The patch that this binder covers is mostly one face of a helix, where leucines, a valine and a phenylalanine lie among acidic side chains, with short stretches of loop at the edges. It belongs to a HIT domain-containing protein from Pseudomonadota. The binder is a helical miniprotein of 66 residues. Every structure and every effect on binding described here is computed rather than measured.

The target sequence is: MNGFVLDPRLENDSTSIMVTGLCDLRLSRDARWPWLILVPRRAGITEIFELTPLDQVLLAFETELTATALNQITGAAKINIGALGNIVRQLHVHVIARFEGDANWPGPVWGFGRAEPYEDAKRDEFIAKLREALSS

The starting design is: MPLSEADQKKLDAVLAEAARDPDRGSPWFRRAIEEYIDQLIRNSAPHYPERQRRRLRRELRRRLLG

The predicted pose of the binder on its target:
């Protein structure tokens, strides 16, 4: 029990998919790209190098497994992975499915345009697929 | 297994942390550690006979996962 509290901006901008071994795994509310966010459940952590060596191993694995599941579900042309944090300082790793001709292709998703919401049923269906793929 | 000084230091830290991790019984923890073990063996003992690699994997699994 480390006093972990999800940053309100991450809470507002995403929906929970599941809790993994290390992370709170979330789906961005921006439907323009299939966009996952891994938030290590460690209080006071802003950078990957602040994690313990064990937690770095856990994060690397969970990022890889999440990226693989996302790719298999979406058929993405590429997966983009990054940790920025210039605005939301709490450590969070983005895992994003990209397709040629998607919004802002070939540029990054960050800072581009305006978010477009999911239809609730489609969001819930996608979350269910991800939960099933990552729970087996 | 001959590890670099840095790799041995990391392994020692991971062993100590794994011993105290309240989630070490979880499927996510086990899968992550097994992948770490495979990577460590692949990178550090690629020329070992398969029999030796299996023994080493078993030993690391025991130490890291119980």
């Amino acid at each position: 029990m480390n006093g972990f509290v999800l940053d309100p901006r991450l809470e507002n901008d995403s929906t929970s998919i599941m809790v993994t071994g290390l992370c709170d795994l979330r789906l961005s509310r921006d439907a323009r790209w299939p966009w996952l966010i891994l938030v290590p459940r460690r209080a006071g952590i802003t950078e990957i190098f602040e994690l313990t060596p064990l937690d770095q191993v856990l994060l690397a694995f969970e990022t890889e497994l999440t990226a693989t599941a996302l790719n298999q579900i979406t058929g993405a042309a590429k997966i983009n992975i990054g940790a920025l944090g210039n605005i939301v300082r709490q450590l969070h790793v983005h895992v994003i499915a990209r397709f040629e001709g998607d919004a802002n292709w070939p540029g990054p998703v960050w800072g581009f345009g305006r978010a477009e919401p999911y239809e609730d049923a489609k969001r819930d269906e996608f979350i269910a697929k991800l939960r099933e793929a990552l729970s087996s | 297994m001959p590890l670099s000084e840095a790799d041995q230091k990391k392994l020692d830290a991971v062993l100590a942390e794994a011993a105290r991790d309240p989630d070490r019984g979880s499927p996510w923890f086990r899968r992550a550690i097994e992948e770490y073990i495979d990577q460590l063996i692949r990178n550090s003992a690629p020329h070992y006979p398969e029999r030796q690699r299996r023994r080493l994997r078993r030993e690391l699994r025991r130490r890291l996962l119980g």

Two binder helices meet the target. On the first, Ala13, Val14 and Glu17 gather around the target's Pro53 and Leu54, joined by Asp21 from the following loop. On the second, Phe29, Arg31, Ala32, Glu35 and Tyr36 cover the target's Leu54, Val57, Leu58 and Phe61, while Trp28 rests against its Thr20, Gly21, Glu62 and Leu65. Each round mutates the best design so far and is compared with it.

In round 1, Arg31Met is predicted to weaken binding to the target. The binder's Arg31, on the second helix, lies against the target's Phe61, and with methionine there the binder has no reliable placement. Methionine is usually a good neighbour for an aromatic ring, so this contact does not explain the loss.

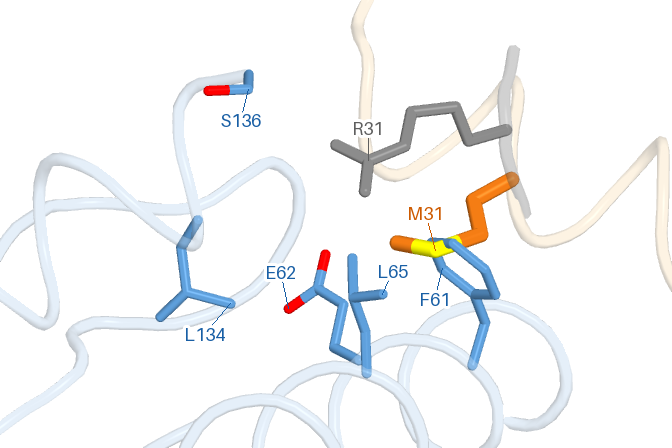
Arg31Met laid onto the earlier pose, with the old side chain in gray, the new one in orange and target residues, including Phe61, Glu62 and Leu65, in blue. These views use one predicted model apiece and draw its polar contacts as dashes; the discussion ignores those that don't recur across predictions.

Round 2 brings Glu17Trp, and predicted binding goes down. Glu17 sits on the binder's first helix against the target's Leu54. The tryptophan variant does not settle into a convincing complex, perhaps because so large a ring lacks room there.

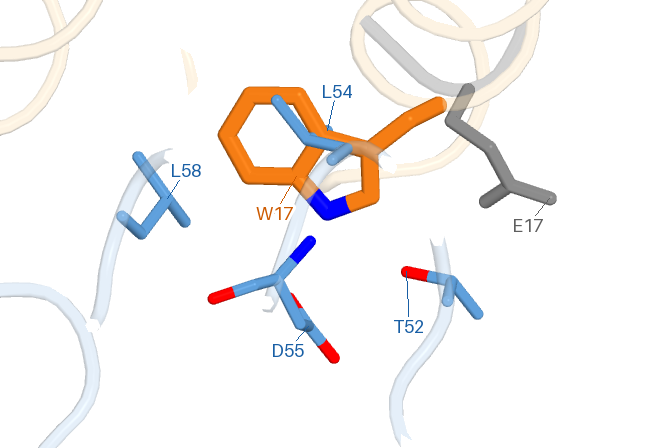
Glu17Trp laid onto the earlier pose, near the target's Thr52, Leu54, Asp55 and Leu58.

If Glu17Met, the mutation in round 3, is tested, it is expected to come out behind the best design so far. Methionine is slim and flexible, and in principle could take over the contact with the target's Leu54, yet the binder's position again becomes uncertain. This suggests that bulk is not the only issue and that the glutamate's polar end matters.

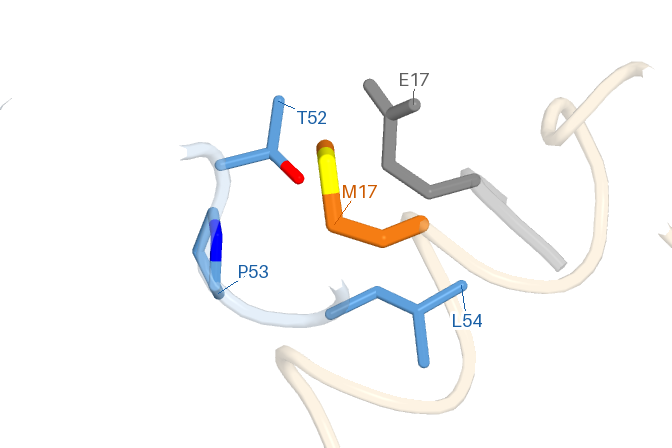
Glu17Met beside the target's Thr52, Pro53 and Leu54.

In round 4, it would seem that Ala18Leu leaves predicted affinity lower. Ala18, on the binder's first helix, only grazes the target's Leu54. A longer side chain might have closed that gap, but no dependable arrangement of the two proteins emerges.

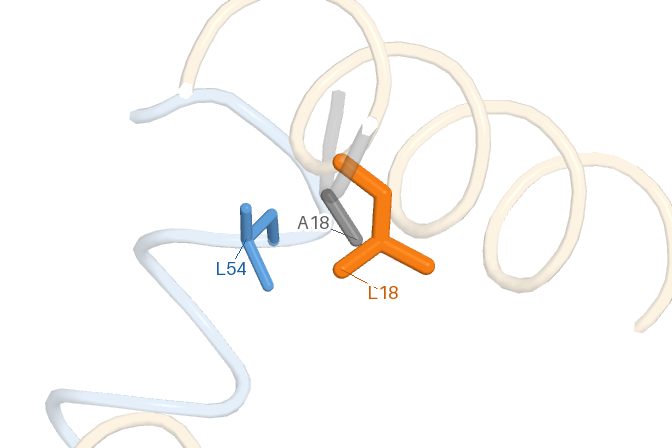
Ala18Leu laid onto the earlier pose, next to the target's Leu54.

Modelled binding with Glu17Leu/Phe29Tyr, in round 5, worsens. Both original residues touch the target's Leu54, one from each binder helix, and the variant cannot be placed with confidence. One mutation removes a charge and the other adds a hydroxyl near a nonpolar surface, so either could be responsible.

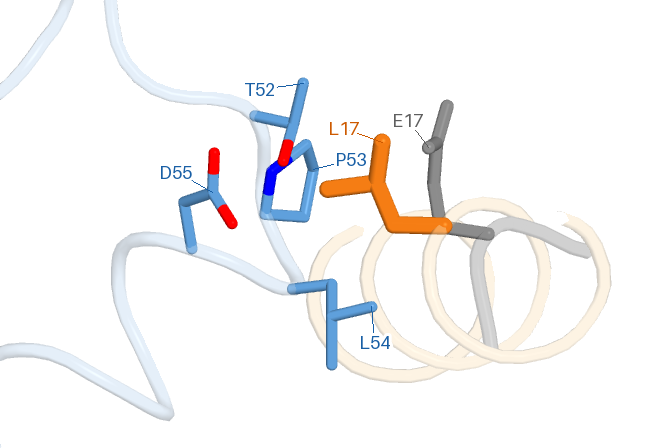
Glu17Leu laid onto the earlier pose, with the target's Thr52, Pro53, Leu54 and Asp55.

In round 6, Lys10Phe/Trp28Asn weakens predicted binding. The binder's Lys10 only brushes the target's Pro53 and Val57, whereas Trp28 spans from the target's loop at Thr20 and Gly21 to its helix at Glu62 and Leu65. The variant has no clear binding position. A small, polar asparagine is unlikely to replace that broad ring, although this round cannot separate the two mutations.

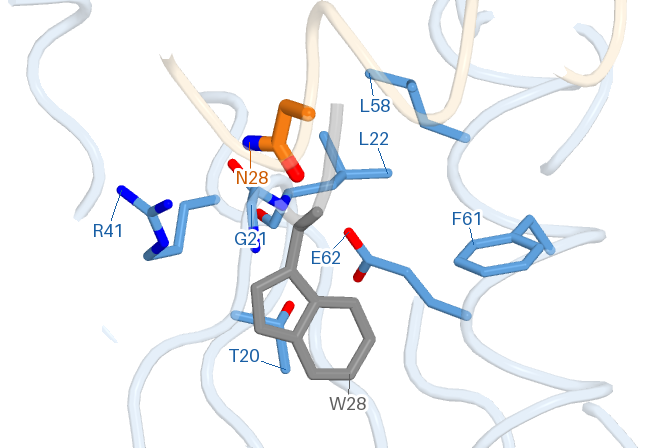
Trp28Asn laid onto the earlier pose, among target residues including Thr20, Gly21, Phe61 and Glu62.

With Ala18Phe in round 7, computed binding goes down. The alanine's glancing contact with the target's Leu54 gives way to a complex too uncertain to read. Since leucine and phenylalanine both lose here, binder position 18 probably has little room for a large side chain. The starting design is still the best so far.

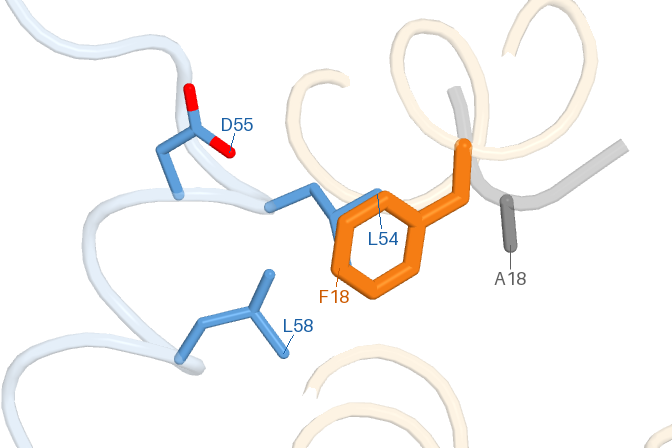
Ala18Phe laid onto the earlier pose, near the target's Leu54, Asp55 and Leu58.

Round 8 tries Phe29Val, which is expected to come out far ahead of the best design so far. On the binder's second helix, phenylalanine leans on the target's Leu54, while valine meets Leu58 instead. The first helix gains contacts too: the binder's Lys10 forms a hydrogen bond to the target's Gln56, and Glu17 forms one to Thr52, though it also comes near the like charge of the target's Asp55.

A plausible reading is that the compact valine lets both helices seat better than the large ring allows. Shrinking a side chain can improve an interface well beyond its own position. Phe29Val is carried forward.

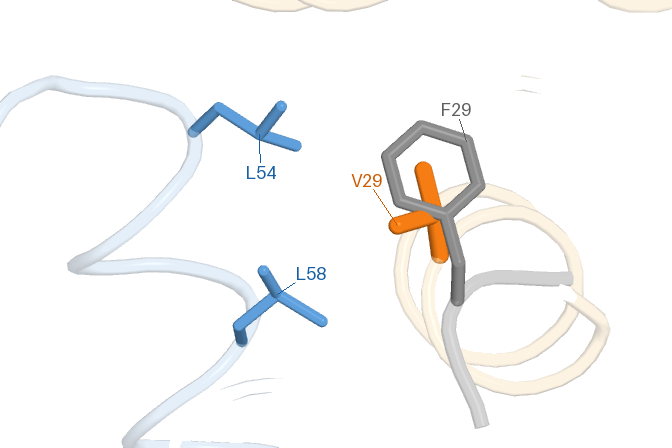
Phe29Val with the target's Leu54 and Leu58.

In round 9, Lys10Phe/Ala32Leu appears to leave predicted affinity far lower, and the binder loses its well-defined placement. Phenylalanine cannot make Lys10's hydrogen bond to the target's Gln56. Leucine, meanwhile, adds bulk where the binder's Ala32 already fits against the target's Leu58 and Phe61. Both changes could contribute.

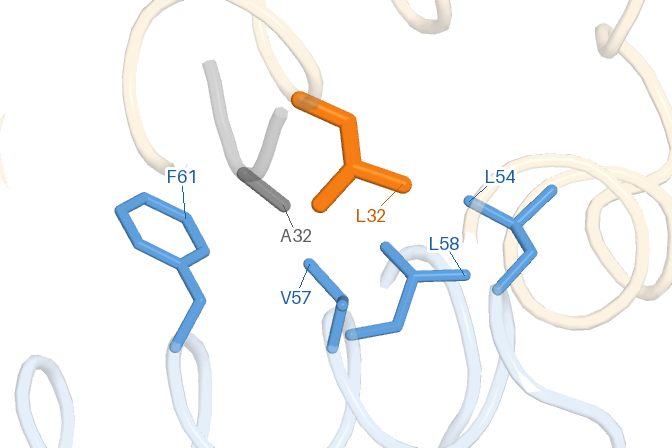
Ala32Leu laid onto the earlier pose, facing the target's Leu54, Val57, Leu58 and Phe61.

Predicted binding with Tyr36Phe, in round 10, worsens sharply. Tyr36, on the binder's second helix, rests on the target's Val57, and removing just its hydroxyl leaves no trustworthy model of the complex. The tyrosine shows no hydrogen bond to the target, so the contacts do not account for a loss this large.

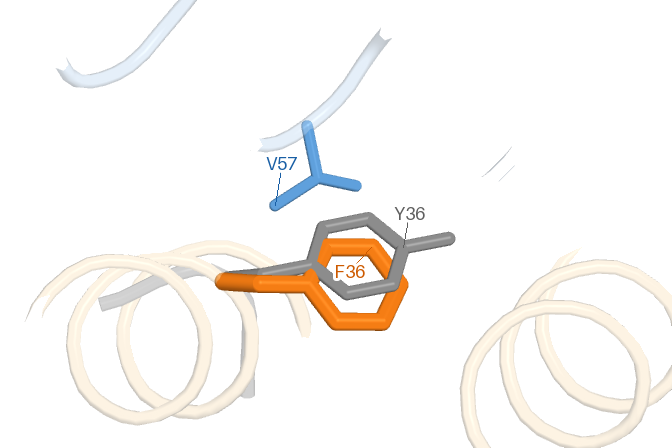
Tyr36Phe beside the target's Val57.

In round 11, Glu17Asp is predicted to weaken binding. In the best design so far, the binder's Glu17 lies against the target's Thr52 and Leu54, with hydrogen bonds to Thr52 and to the backbone of Leu54. Aspartate keeps the backbone bond and touches Pro53 and Leu54, but it loses the bond to Thr52. The link from the binder's Lys10 to the target's Gln56 goes as well. Because the charge is unchanged, the glutamate's extra reach seems to matter.

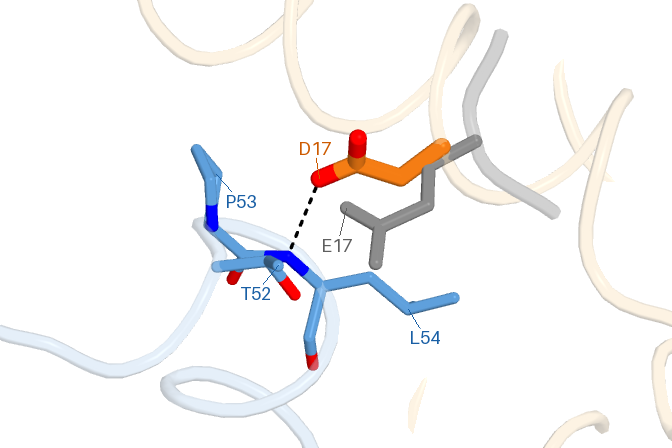
Glu17Asp with the target's Thr52, Pro53 and Leu54.

Round 12 brings Glu17Arg/Ile33Tyr, and modelled binding goes down steeply. Arginine removes the carboxylate that bonds to the target's Thr52 and Leu54, while tyrosine puts a larger, more polar group where the binder's Ile33 meets Leu54. No reliable complex results, and the blame cannot be divided from this pair alone.

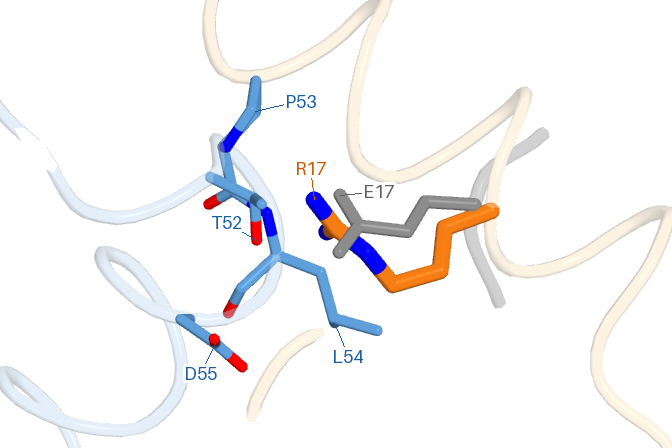
Glu17Arg laid onto the earlier pose, near the target's Thr52, Pro53, Leu54 and Asp55.

Ala32Phe, in round 13, is expected to come out far behind the best design so far. The binder's Ala32 tucks its methyl group against the target's Leu58 and Phe61, and with a ring in its place the binder finds no convincing position. Together with round 9, this suggests that the helices approach too closely here to admit a large side chain, however hydrophobic.

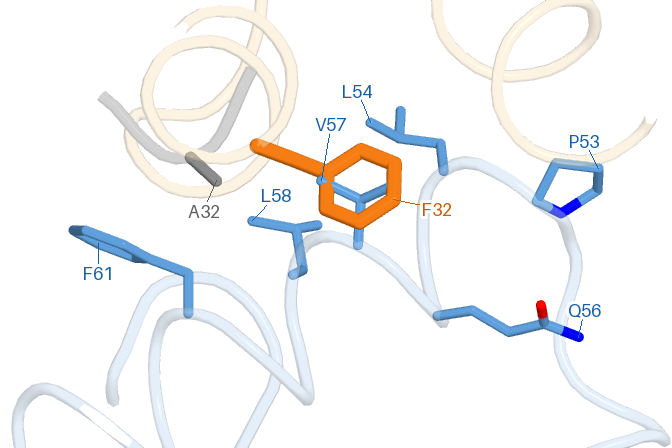
Ala32Phe laid onto the earlier pose, facing target residues including Val57, Leu58 and Phe61.

In round 14, it would seem that Leu15Val/Glu35Phe leaves predicted affinity higher. Binder position 15, on the first helix, has no consistent contact with the target before or after. At position 35, on the second, glutamate touches only the target's Phe61, whereas phenylalanine lies across Ala60, Phe61 and Glu64. Elsewhere, the binder's Asp21 gains a contact with the target's Leu54, Val14 loses its own, and Lys10 gives up its hydrogen bond to the target's Gln56.

The new ring is a plausible source of the gain, since it covers nonpolar surface and removes a negative charge near the target's Glu64. Neither mutation is tried alone, however, so the credit belongs to the pair. Both are carried forward.

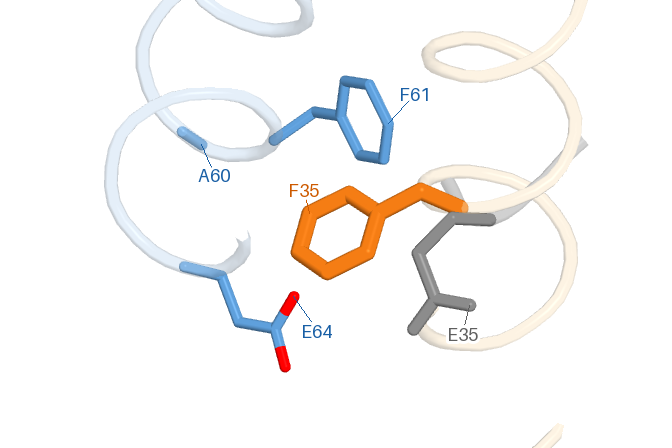
Glu35Phe with the target's Ala60, Phe61 and Glu64.

Computed binding with Lys10Phe, on its own in round 15, worsens. The binder's Lys10 now only skims the target's Pro53, Gln56 and Val57, and phenylalanine presses properly against those same residues. The contacts offer no explanation for the drop, which is a reminder that more touching need not mean a better design.

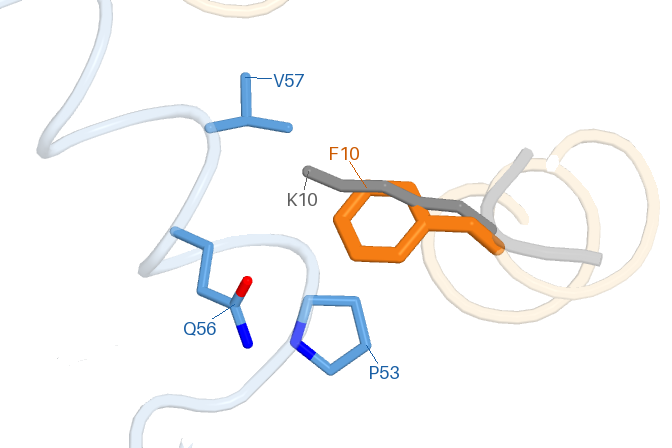
Lys10Phe against the target's Pro53, Gln56 and Val57.

In round 16, Glu17Arg alone greatly weakens predicted binding. On charge alone the swap looks attractive, because the binder's Glu17 sits near the target's Asp55. But arginine cannot accept hydrogen bonds as glutamate can at the target's Thr52 and Leu54 backbone, and the variant has no settled placement. Those bonds seem to be worth more than relief from the nearby repulsion.

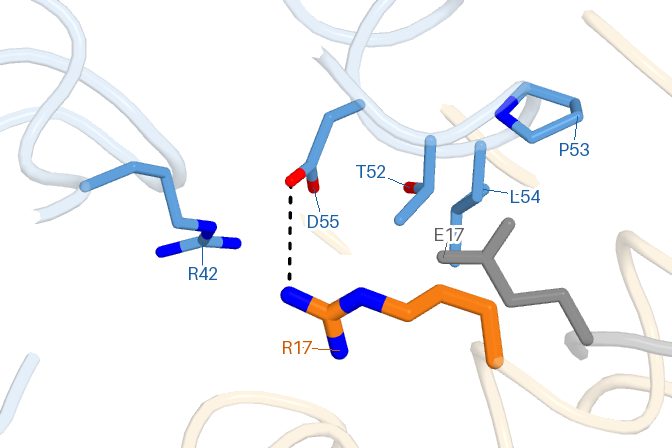
Glu17Arg with target residues including Thr52, Leu54 and Asp55.

With Lys10Ile in round 17, predicted binding goes down a long way. Lysine's light touch on the target's Pro53, Gln56 and Val57 gives way to no lasting contact at all, which seems too small a change to explain the result. As phenylalanine also loses, this edge position on the binder may prefer a flexible, charged side chain.

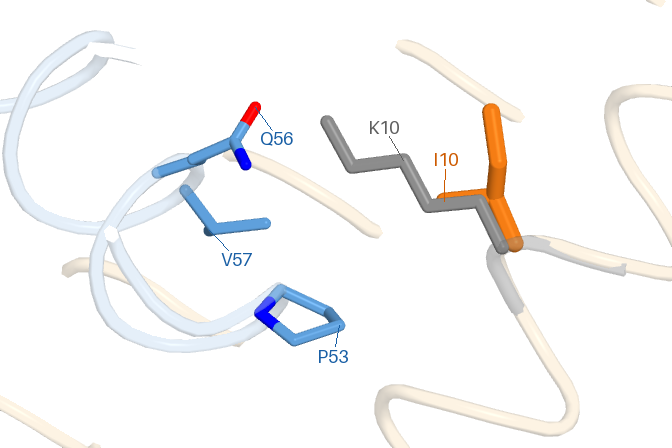
Lys10Ile near the target's Pro53, Gln56 and Val57.

If Arg31Gly, from round 18, is tested, it is expected to come out about level with the best design so far. Arginine lies against the target's Phe61, which glycine hardly reaches. The binder's Ala32 picks up a contact with the target's Val57, while Trp28 loses one with Phe61. The arginine's contact therefore looks dispensable in this design, but the mutation brings no clear gain and is not kept.

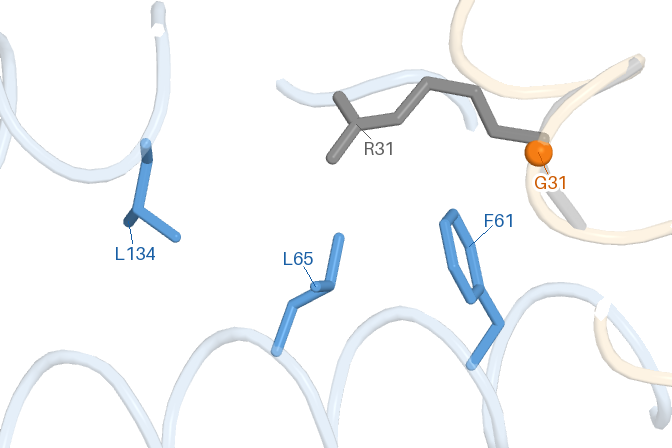
Arg31Gly with the target's Phe61, Leu65 and Leu134.

The best design overall is the one from round 14, which carries Leu15Val/Phe29Val/Glu35Phe. It is predicted to bind far better than the start, and its interface is modelled with confidence.

Its sequence is: MPLSEADQKKLDAVVAEAARDPDRGSPWVRRAIEFYIDQLIRNSAPHYPERQRRRLRRELRRRLLG

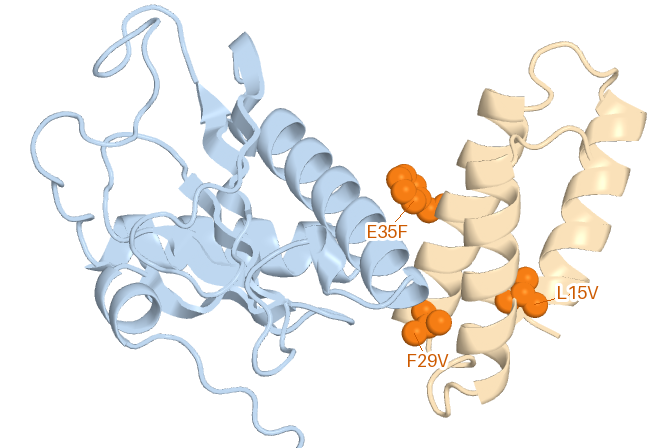
The whole final complex, with the target in pale blue, the binder in pale orange and the side chains of Leu15Val/Phe29Val/Glu35Phe as orange spheres.

For this target, the predictions favor a binder whose second helix matches the nonpolar ridge with side chains of the appropriate size. Small ones belong in the middle, with the binder's Val29 on the target's Leu58 and Ala32 against Leu58 and Phe61. Aromatic ones belong at the ends: Trp28 reaches from the target's Thr20 and Gly21 to Leu65, Phe35 (gained together with Val15) covers the target's Ala60, Phe61 and Glu64, and Tyr36 keeps its hydroxyl beside the target's Val57. On the first helix, the predictions favor glutamate at position 17, long enough to bond with both the target's Thr52 and its Leu54 backbone, and lysine at position 10.

They disfavor bulk at binder positions 18 and 32, a large ring at 29, hydrophobic replacements at 10, and a hydrophobic, shorter or positive side chain at 17. Position 31 is less clear, tolerating glycine in the final design although methionine loses in the starting one. Above all, they favor a close fit and well-placed hydrogen bonds over simply adding hydrophobic surface.